# Mutations at the interface of a minibinder and a DinB-like protein

The starting design is a 79-residue minibinder that rests its second helix, its third helix and the loop between them against a DinB-like domain-containing protein from Bacillales. Every structure and binding outcome described here comes from computational prediction, and none has been measured.

Target sequence: MNKRQKVLFEQLYTYRDELLQLVEDVSDEAANMIPHGWNNNIRWNLGHIYLDQYLWIHTLTKEEVPVSMCFNGWFGFGTSPKQFTHETPTFQELIKLLTQQPDEIKGRYKDRLEEQFPPTEMGMHTIEQVLTRTIFHEGLHTGAILAIKKGLKLQH

Starting binder sequence: RKVDEKSFKNEDDNREIVRYLTFQYDLVDIQGGIDNAKELGKKLRIAILAVNEFLDSGKEKTKDEIKLIEDLYDYFESQ

Backbone model:
Amino acid sequence: MNKRQKVLFEQLYTYRDELLQLVEDVSDEAANMIPHGWNNNIRWNLGHIYLDQYLWIHTLTKEEVPVSMCFNGWFGFGTSPKQFTHETPTFQELIKLLTQQPDEIKGRYKDRLEEQFPPTEMGMHTIEQVLTRTIFHEGLHTGAILAIKKGLKLQH
Amino acid sequence: RKVDEKSFKNEDDNREIVRYLTFQYDLVDIQGGIDNAKELGKKLRIAILAVNEFLDSGKEKTKDEIKLIEDLYDYFESQ
């Protein structure tokens, strides 16, 4: 990897660590609560972040990724906790998945960041571009989680 | 933000259109679970693809794709 790509992975780890730190004091009960005026909860946002990163890699490469197809039904675009079942990953299981994901992505893709593919709908041609987008997307949902935490505190 | 037929053929205007539609896609995504989110997402992806195909290869949009983009602008500008 060149310096740019090493920095990309450092950012992947850094922003994932910020997400995990934000939720380290969140109980399972709190993660499942939907504040008044919200459409989802912390658990949903965590699953959505995990799914999005692999889903865009899959969309670009057309290759299998280490996320279950069931994640689309629970955590995909436009879903909500209303679709959760007994099979849906718990808050603690999502924390474990999110903790492991940066190493899994680096291990699978560190030597393929510049490989050219037919573009996604969003005009992305490479895994490096996909990872850059998914970091931005993670930031949006980290902000959403912060807002949900604040909304839950104001209700108490 | 007006959208007209000349905008659909101009490269810089198409870059603005794709940026606008992508921003709306992100806003629908972050809200999660809103009514019509999946339908809006499908429409936005179709529209974004049509704009990016024009930017990549010069492929002109169909009449239906142009209508879709206009309808999306009307919808989001009315929110």

On binder helix 2, D29 hydrogen-bonds to target H48, H137 and H141, and D26 forms a salt bridge with target R133. Around them, Y25, V28 and I30 cover the target's hydrophobic F77, M122 and L140. Backbone hydrogen bonds link binder Q31 to target N39 and N40, and binder G33, in the loop, to target T79. Helix 3 runs past target G78, E121 and M122.

Each candidate is compared with its parent, the best design up to that point. All mutations are in the binder.

## Helix 2 and the adjoining loop

The first candidate combines D26→P, V28→G and D56→E, and is predicted to destabilize the complex greatly. No reliable binding mode emerges. D26 loses the carboxylate that pairs with target R133, and V28 the side chain that meets target F77, whereas D56 only grazes target H125 in the parent. Proline and glycine may also weaken helix 2 itself.

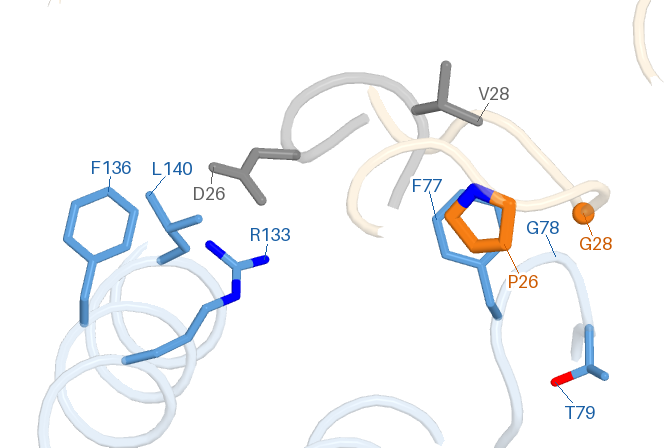
D26→P and V28→G overlaid on the parent's pose near target F77, R133 and L140, with old side chains in gray, new ones in orange and target residues in blue. The close-ups each come from a single predicted structure, whose polar contacts are dashed; only those that persist from model to model count as bonds in the text.

D26→F with I30→V and A37→F is computed to be strongly unfavorable, and the binder's placement becomes uncertain. The salt bridge to target R133 can no longer form, and the side chain facing target L140 shortens. A phenyl ring may also be too large where A37 sits against target G78.

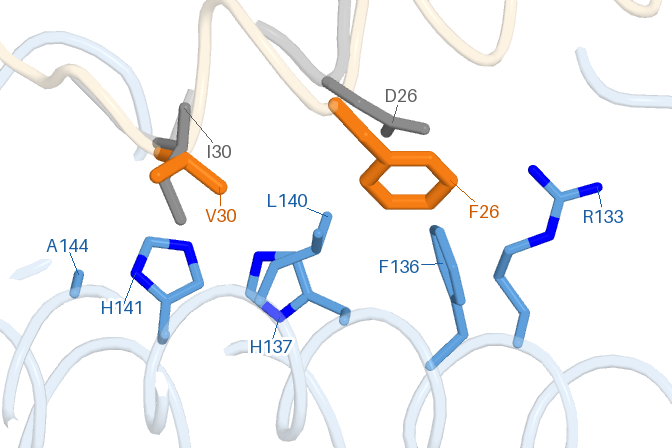
D26→F and I30→V beside target R133, F136, H137 and L140.

Pairing V28→T with G33→L is also computed to be highly unfavorable, leaving no dependable pose. Threonine puts a hydroxyl where valine touches the ring of target F77. Leucine may resist the loop conformation that lets G33 bond to the backbone of target T79.

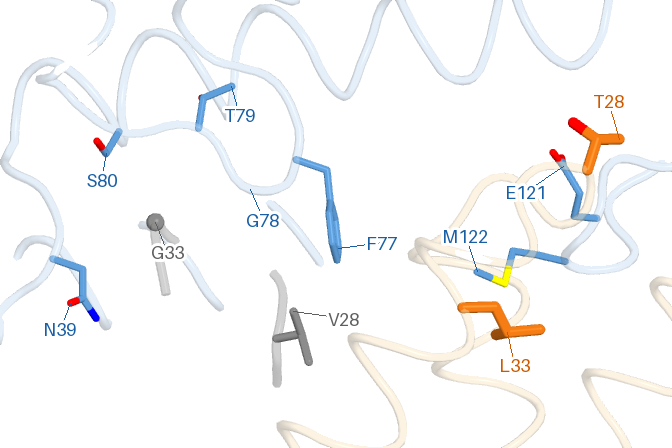
V28→T and G33→L overlaid on the parent's pose near target N39, F77 and T79.

A large destabilization is predicted for T22→E with G32→V. In the parent, T22 only brushes target M122 and R133, and G32 lies loosely by target N39, N40, W44 and T79. Such light contacts do not explain the loss of a clear pose, although a branched valine could strain the loop.

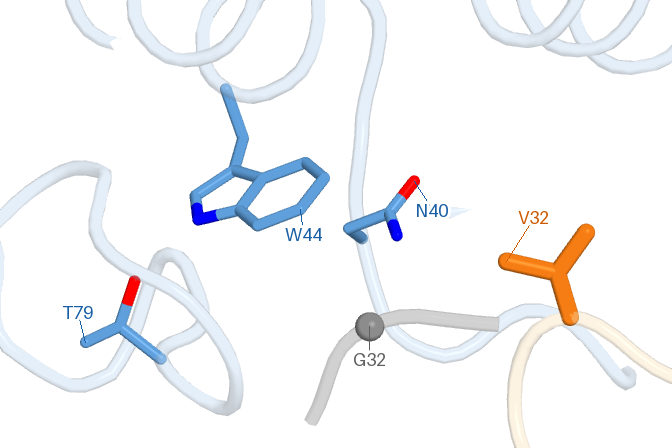
G32→V overlaid on the parent's pose near target N40, W44 and T79.

V28→L, I30→V and K61→P together are computed to be roughly neutral, and the parent is retained. L28 still meets target F77 and V30 still meets target L140, while position 61 makes no lasting contact in either form. Both helix positions appear to accept modest changes in aliphatic size.

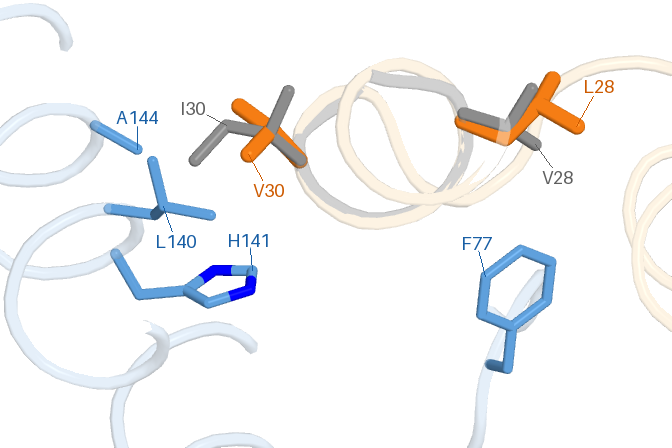
I30→V and V28→L with target F77, L140, H141 and A144.

D26→F, now with I48→V and L49→Y, is predicted to destabilize the complex. F26 lies against target R133, F136, H137 and L140, and V48 and Y49 keep the contacts with target M122 and E121, respectively. The salt bridge is gone, however, as is the backbone hydrogen bond from binder Q31 to target N40. Broader packing may not repay these polar losses.

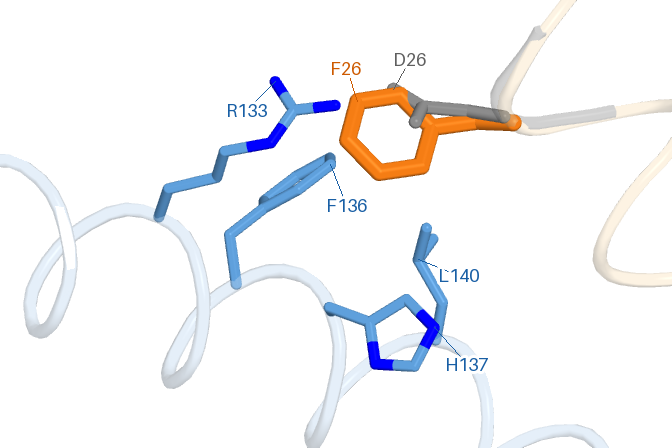
D26→F among target R133, F136, H137 and L140.

The combination of Q31→Y, G33→N and K38→N is computed to be strongly unfavorable. Y31 loses the backbone hydrogen bonds to target N39 and N40. N33 rests on target N39 and no longer bonds to target T79, and N38 scarcely reaches target G78. The loop region seems to depend on a precise backbone fit.

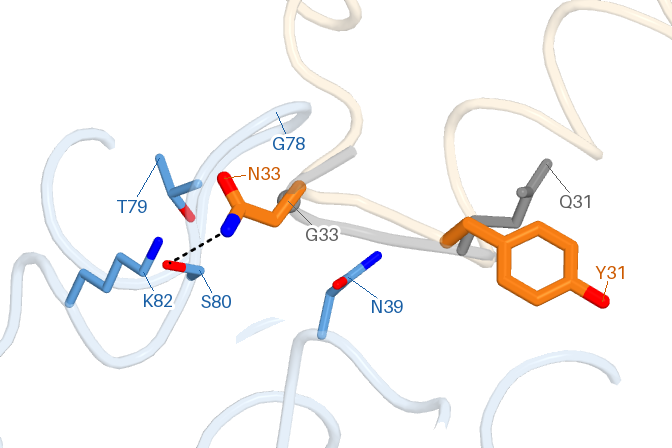
G33→N and Q31→Y near target N39, G78, T79 and S80.

G32→M with N52→Y is predicted to destabilize the complex severely, and no trustworthy pose results. Methionine replaces a flexible loop glycine. On helix 3, a bulky ring replaces the small amide that hydrogen-bonds to the backbone of target E121. Either change could be responsible.

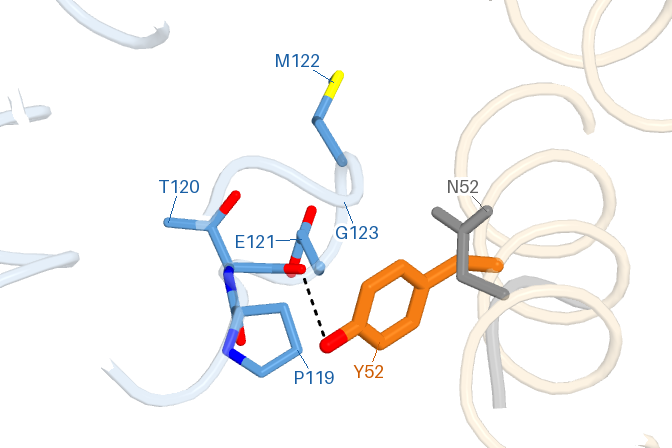
N52→Y beside the target loop from P119 to G123.

## The histidine cluster and its surroundings

The double truncation Y25→A and D29→A is computed to be very unfavorable. It removes both the ring that covers target F77 and M122 and the carboxylate that engages target H48, H137 and H141. With these central groups missing, the binder has no well-defined position.

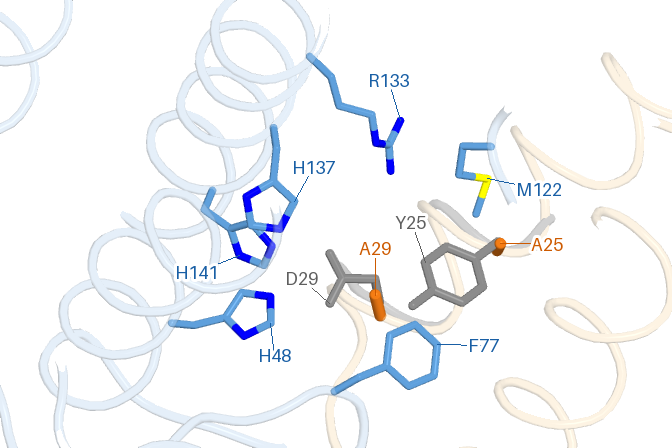
D29→A and Y25→A overlaid on the parent's pose near target H48, F77, M122, H137 and H141.

For D29→W, G33→T and A37→N, the prediction is again a large destabilization without a reliable pose. Tryptophan cannot reproduce the hydrogen-bond network between aspartate and the target histidines. The other mutations add bulk where the binder closely approaches target G78 and T79.

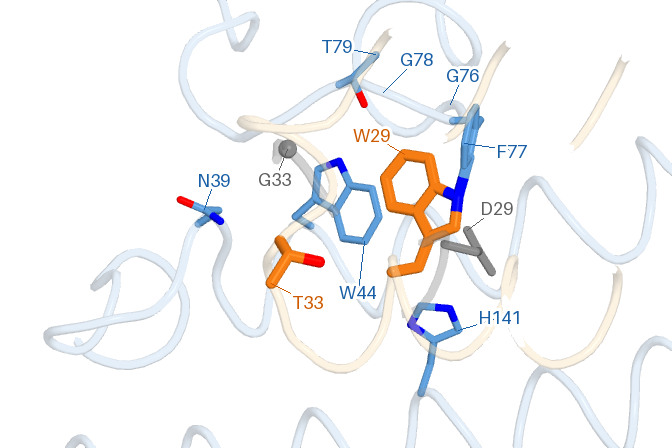
D29→W and G33→T near target W44, F77, T79 and H141.

T22→I with L49→R is predicted to stabilize the complex, and this candidate becomes the parent. Where threonine only grazes target M122, isoleucine settles against it, a sensible nonpolar partner for methionine. R49 keeps leucine's contact with target E121 and adds a salt bridge to it. Both gains are plausible causes, and their shares cannot be separated.

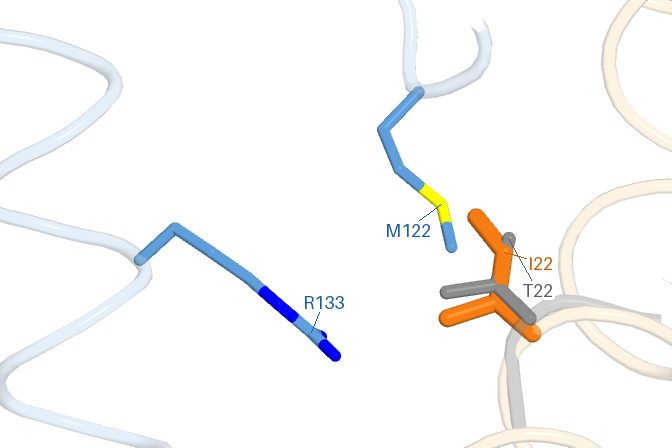
T22→I beside target M122 and R133.

On this parent, G32→F with A37→S is computed to be unfavorable. F32 finds target W38, while S37, like the alanine it replaces, only skims target F77 and G78. Meanwhile I30 leaves target L140, and the backbone bonds from Q31 to target N40 and from G33 to target T79 disappear. The new aromatic contact appears to come at the cost of the loop's fit.

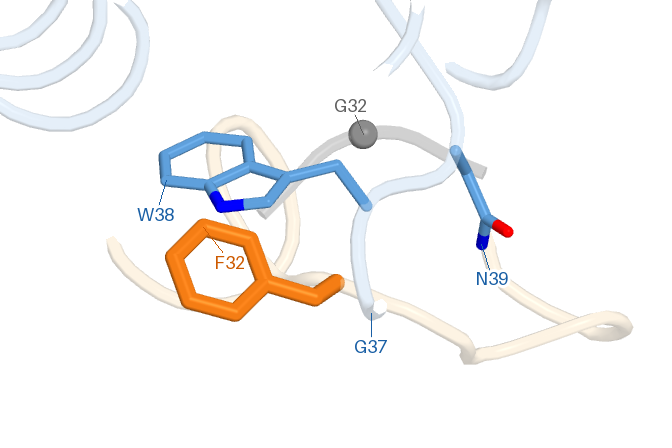
G32→F near target G37, W38 and N39, with the parent overlaid on the candidate's pose.

Y25→K and D26→T are together predicted to destabilize the complex greatly, leaving the binding mode unresolved. Lysine brings a charge to the nonpolar surface of target F77 and M122, and threonine cannot form the salt bridge with target R133. The more positive helix may also repel that arginine.

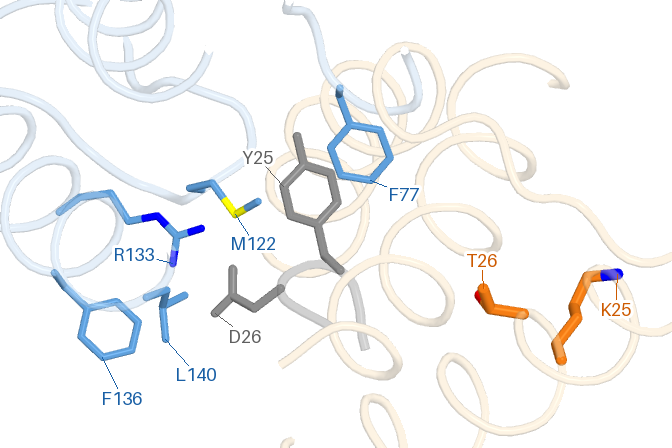
D26→T and Y25→K overlaid on the parent's pose near target F77, M122 and R133.

The set G33→T, R49→W and N52→W is computed to be highly unfavorable, and the binder cannot be placed with confidence. The tryptophans remove the charge and the amide that hold target E121 by its side chain and backbone. Threonine may additionally distort the loop beside target T79.

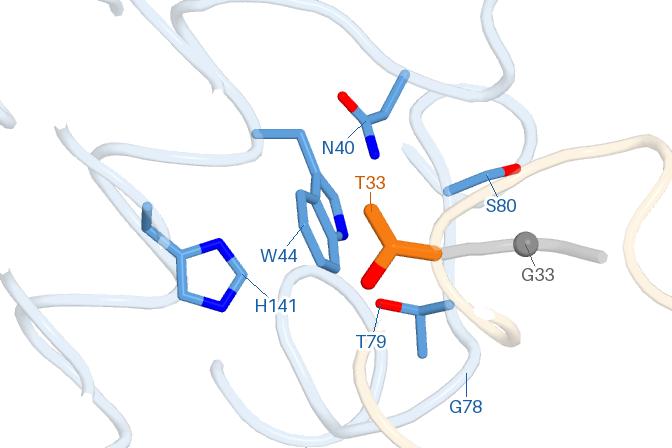
G33→T overlaid on the parent's pose near target W44, G78, T79 and S80.

D29→Q with G41→A is predicted to destabilize the complex strongly. Q29 still hydrogen-bonds to target H48 and H137 but no longer to H141, and A41 makes firmer contact with target F77 than glycine does. The histidines probably suit a short, charged carboxylate better than a longer, neutral amide, though crowding by A41 cannot be excluded.

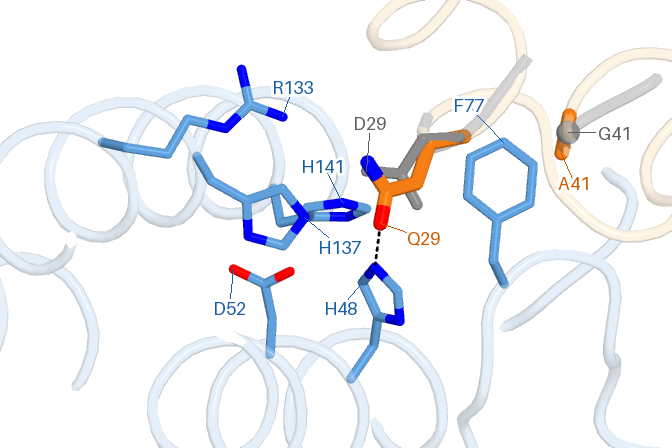
D29→Q and G41→A with target H48, F77, H137 and H141.

## The flanks at target N39, L140 and E121

Introducing Q31→K and G33→K is computed to be very unfavorable, with no credible pose. In the parent, these positions hold the target's N39 and T79 loops through backbone hydrogen bonds. Lysine has the same backbone groups, so the cost may come from its bulk, its charge or the loss of glycine's flexibility.

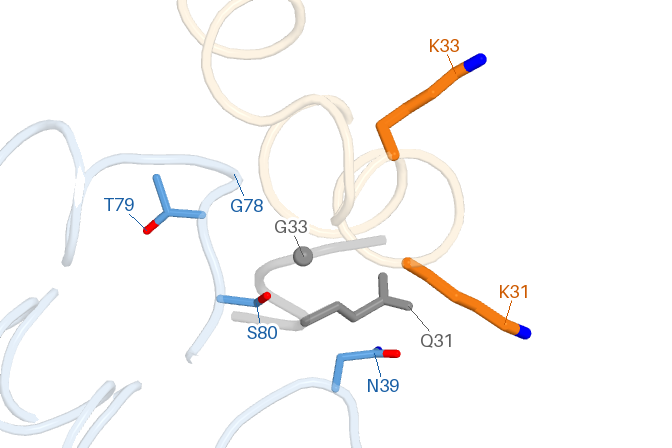
Q31→K and G33→K overlaid on the parent's pose near target N39, G78, T79 and S80.

F23→R, I30→V and K43→E are predicted to destabilize the complex severely, and the pose becomes uncertain. The contacts do not explain this: neither F23 nor K43 steadily touches the target, and V30 reaches target L140 in the earlier neutral candidate. An effect on the binder's own fold is possible.

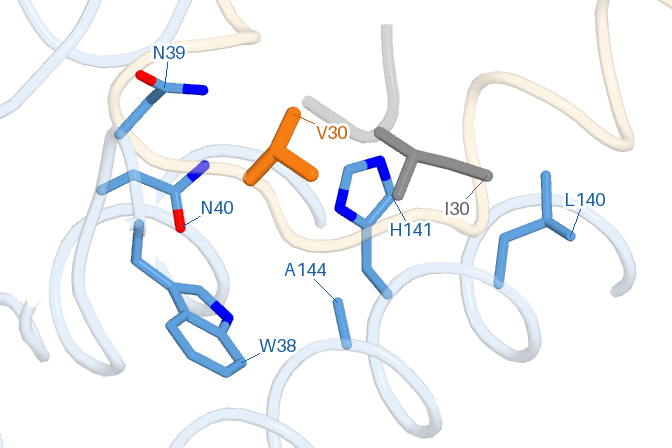
I30→V overlaid on the parent's pose near target N39, L140, H141 and A144.

Y25→W with R49→E is computed to be strongly unfavorable. W25 still covers target F77 and M122, but binder I22 loses its contact with that methionine. E49 remains against target E121, so like charges replace the salt bridge. Repulsion, displacement by the larger ring, or both may outweigh a new contact between binder R45 and target E121.

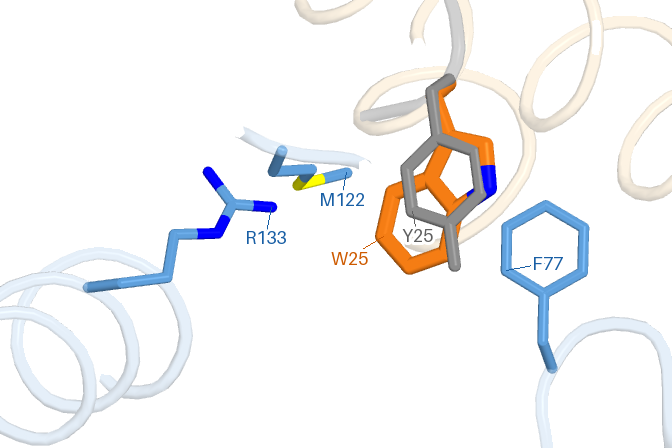
Y25→W with target F77, M122 and R133.

I30→V with I34→K and I48→M is computed to be favorable, and all three mutations are carried forward. V30 keeps the contact with target L140, and K34, like isoleucine, only brushes target N39. The longer, flexible M48 reaches target E121 as well as M122, and binder R45 also comes to rest against E121. Closer packing of helix 3 on this target loop is a likely explanation, although no mutation is tested alone.

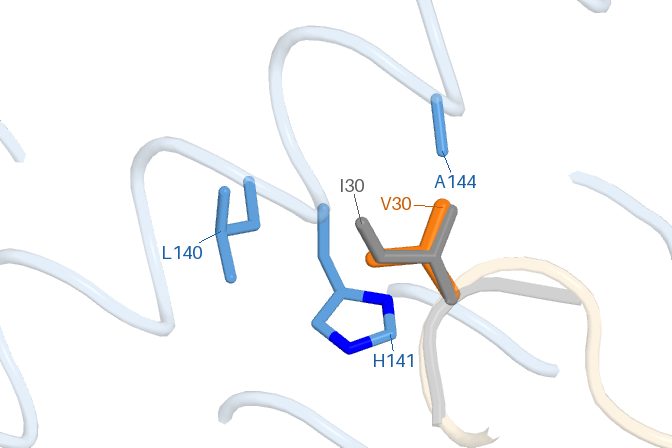
I30→V beside target L140, H141 and A144.

## The interface as a whole

This last candidate is the best design overall. It carries T22→I, I30→V, I34→K, I48→M and L49→R, and is predicted to form a far more stable complex than the starting design.

Final binder sequence: RKVDEKSFKNEDDNREIVRYLIFQYDLVDVQGGKDNAKELGKKLRIAMRAVNEFLDSGKEKTKDEIKLIEDLYDYFESQ

Its interface is modelled with confidence and preserves the central contacts of helix 2. The backbones of binder Q31 and G32 now both bond to target N39, and binder D56 hydrogen-bonds to target H125.

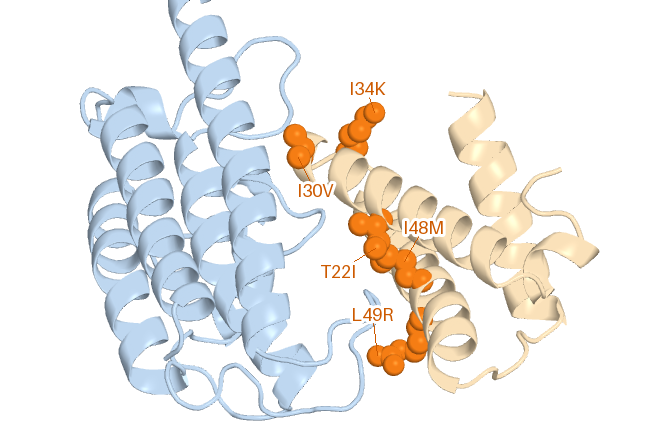
The whole final complex, with the target in pale blue, the binder in pale orange and the side chains that differ from the start as orange spheres.

Because the mutations come in groups, preferences at single positions are inferences. The predictions favor a binder with aspartate at 29 for the target's histidine cluster and aspartate at 26 for target R133. Around this polar center they favor tyrosine at 25 and aliphatic side chains at 22, 28 and 30, covering target M122, F77 and L140. The target's E121 loop is best matched by methionine at binder position 48, arginine at 49 and asparagine at 52. Glycines at 32 and 33 appear to let the binder backbone bond to target N39 and T79.

The predictions disfavor replacing either of those aspartates or glycines, putting helix breakers in helix 2, placing a large aromatic at 52, or facing target E121 with an acid. Extra packing is generally not predicted to help when it costs an existing hydrogen bond or salt bridge.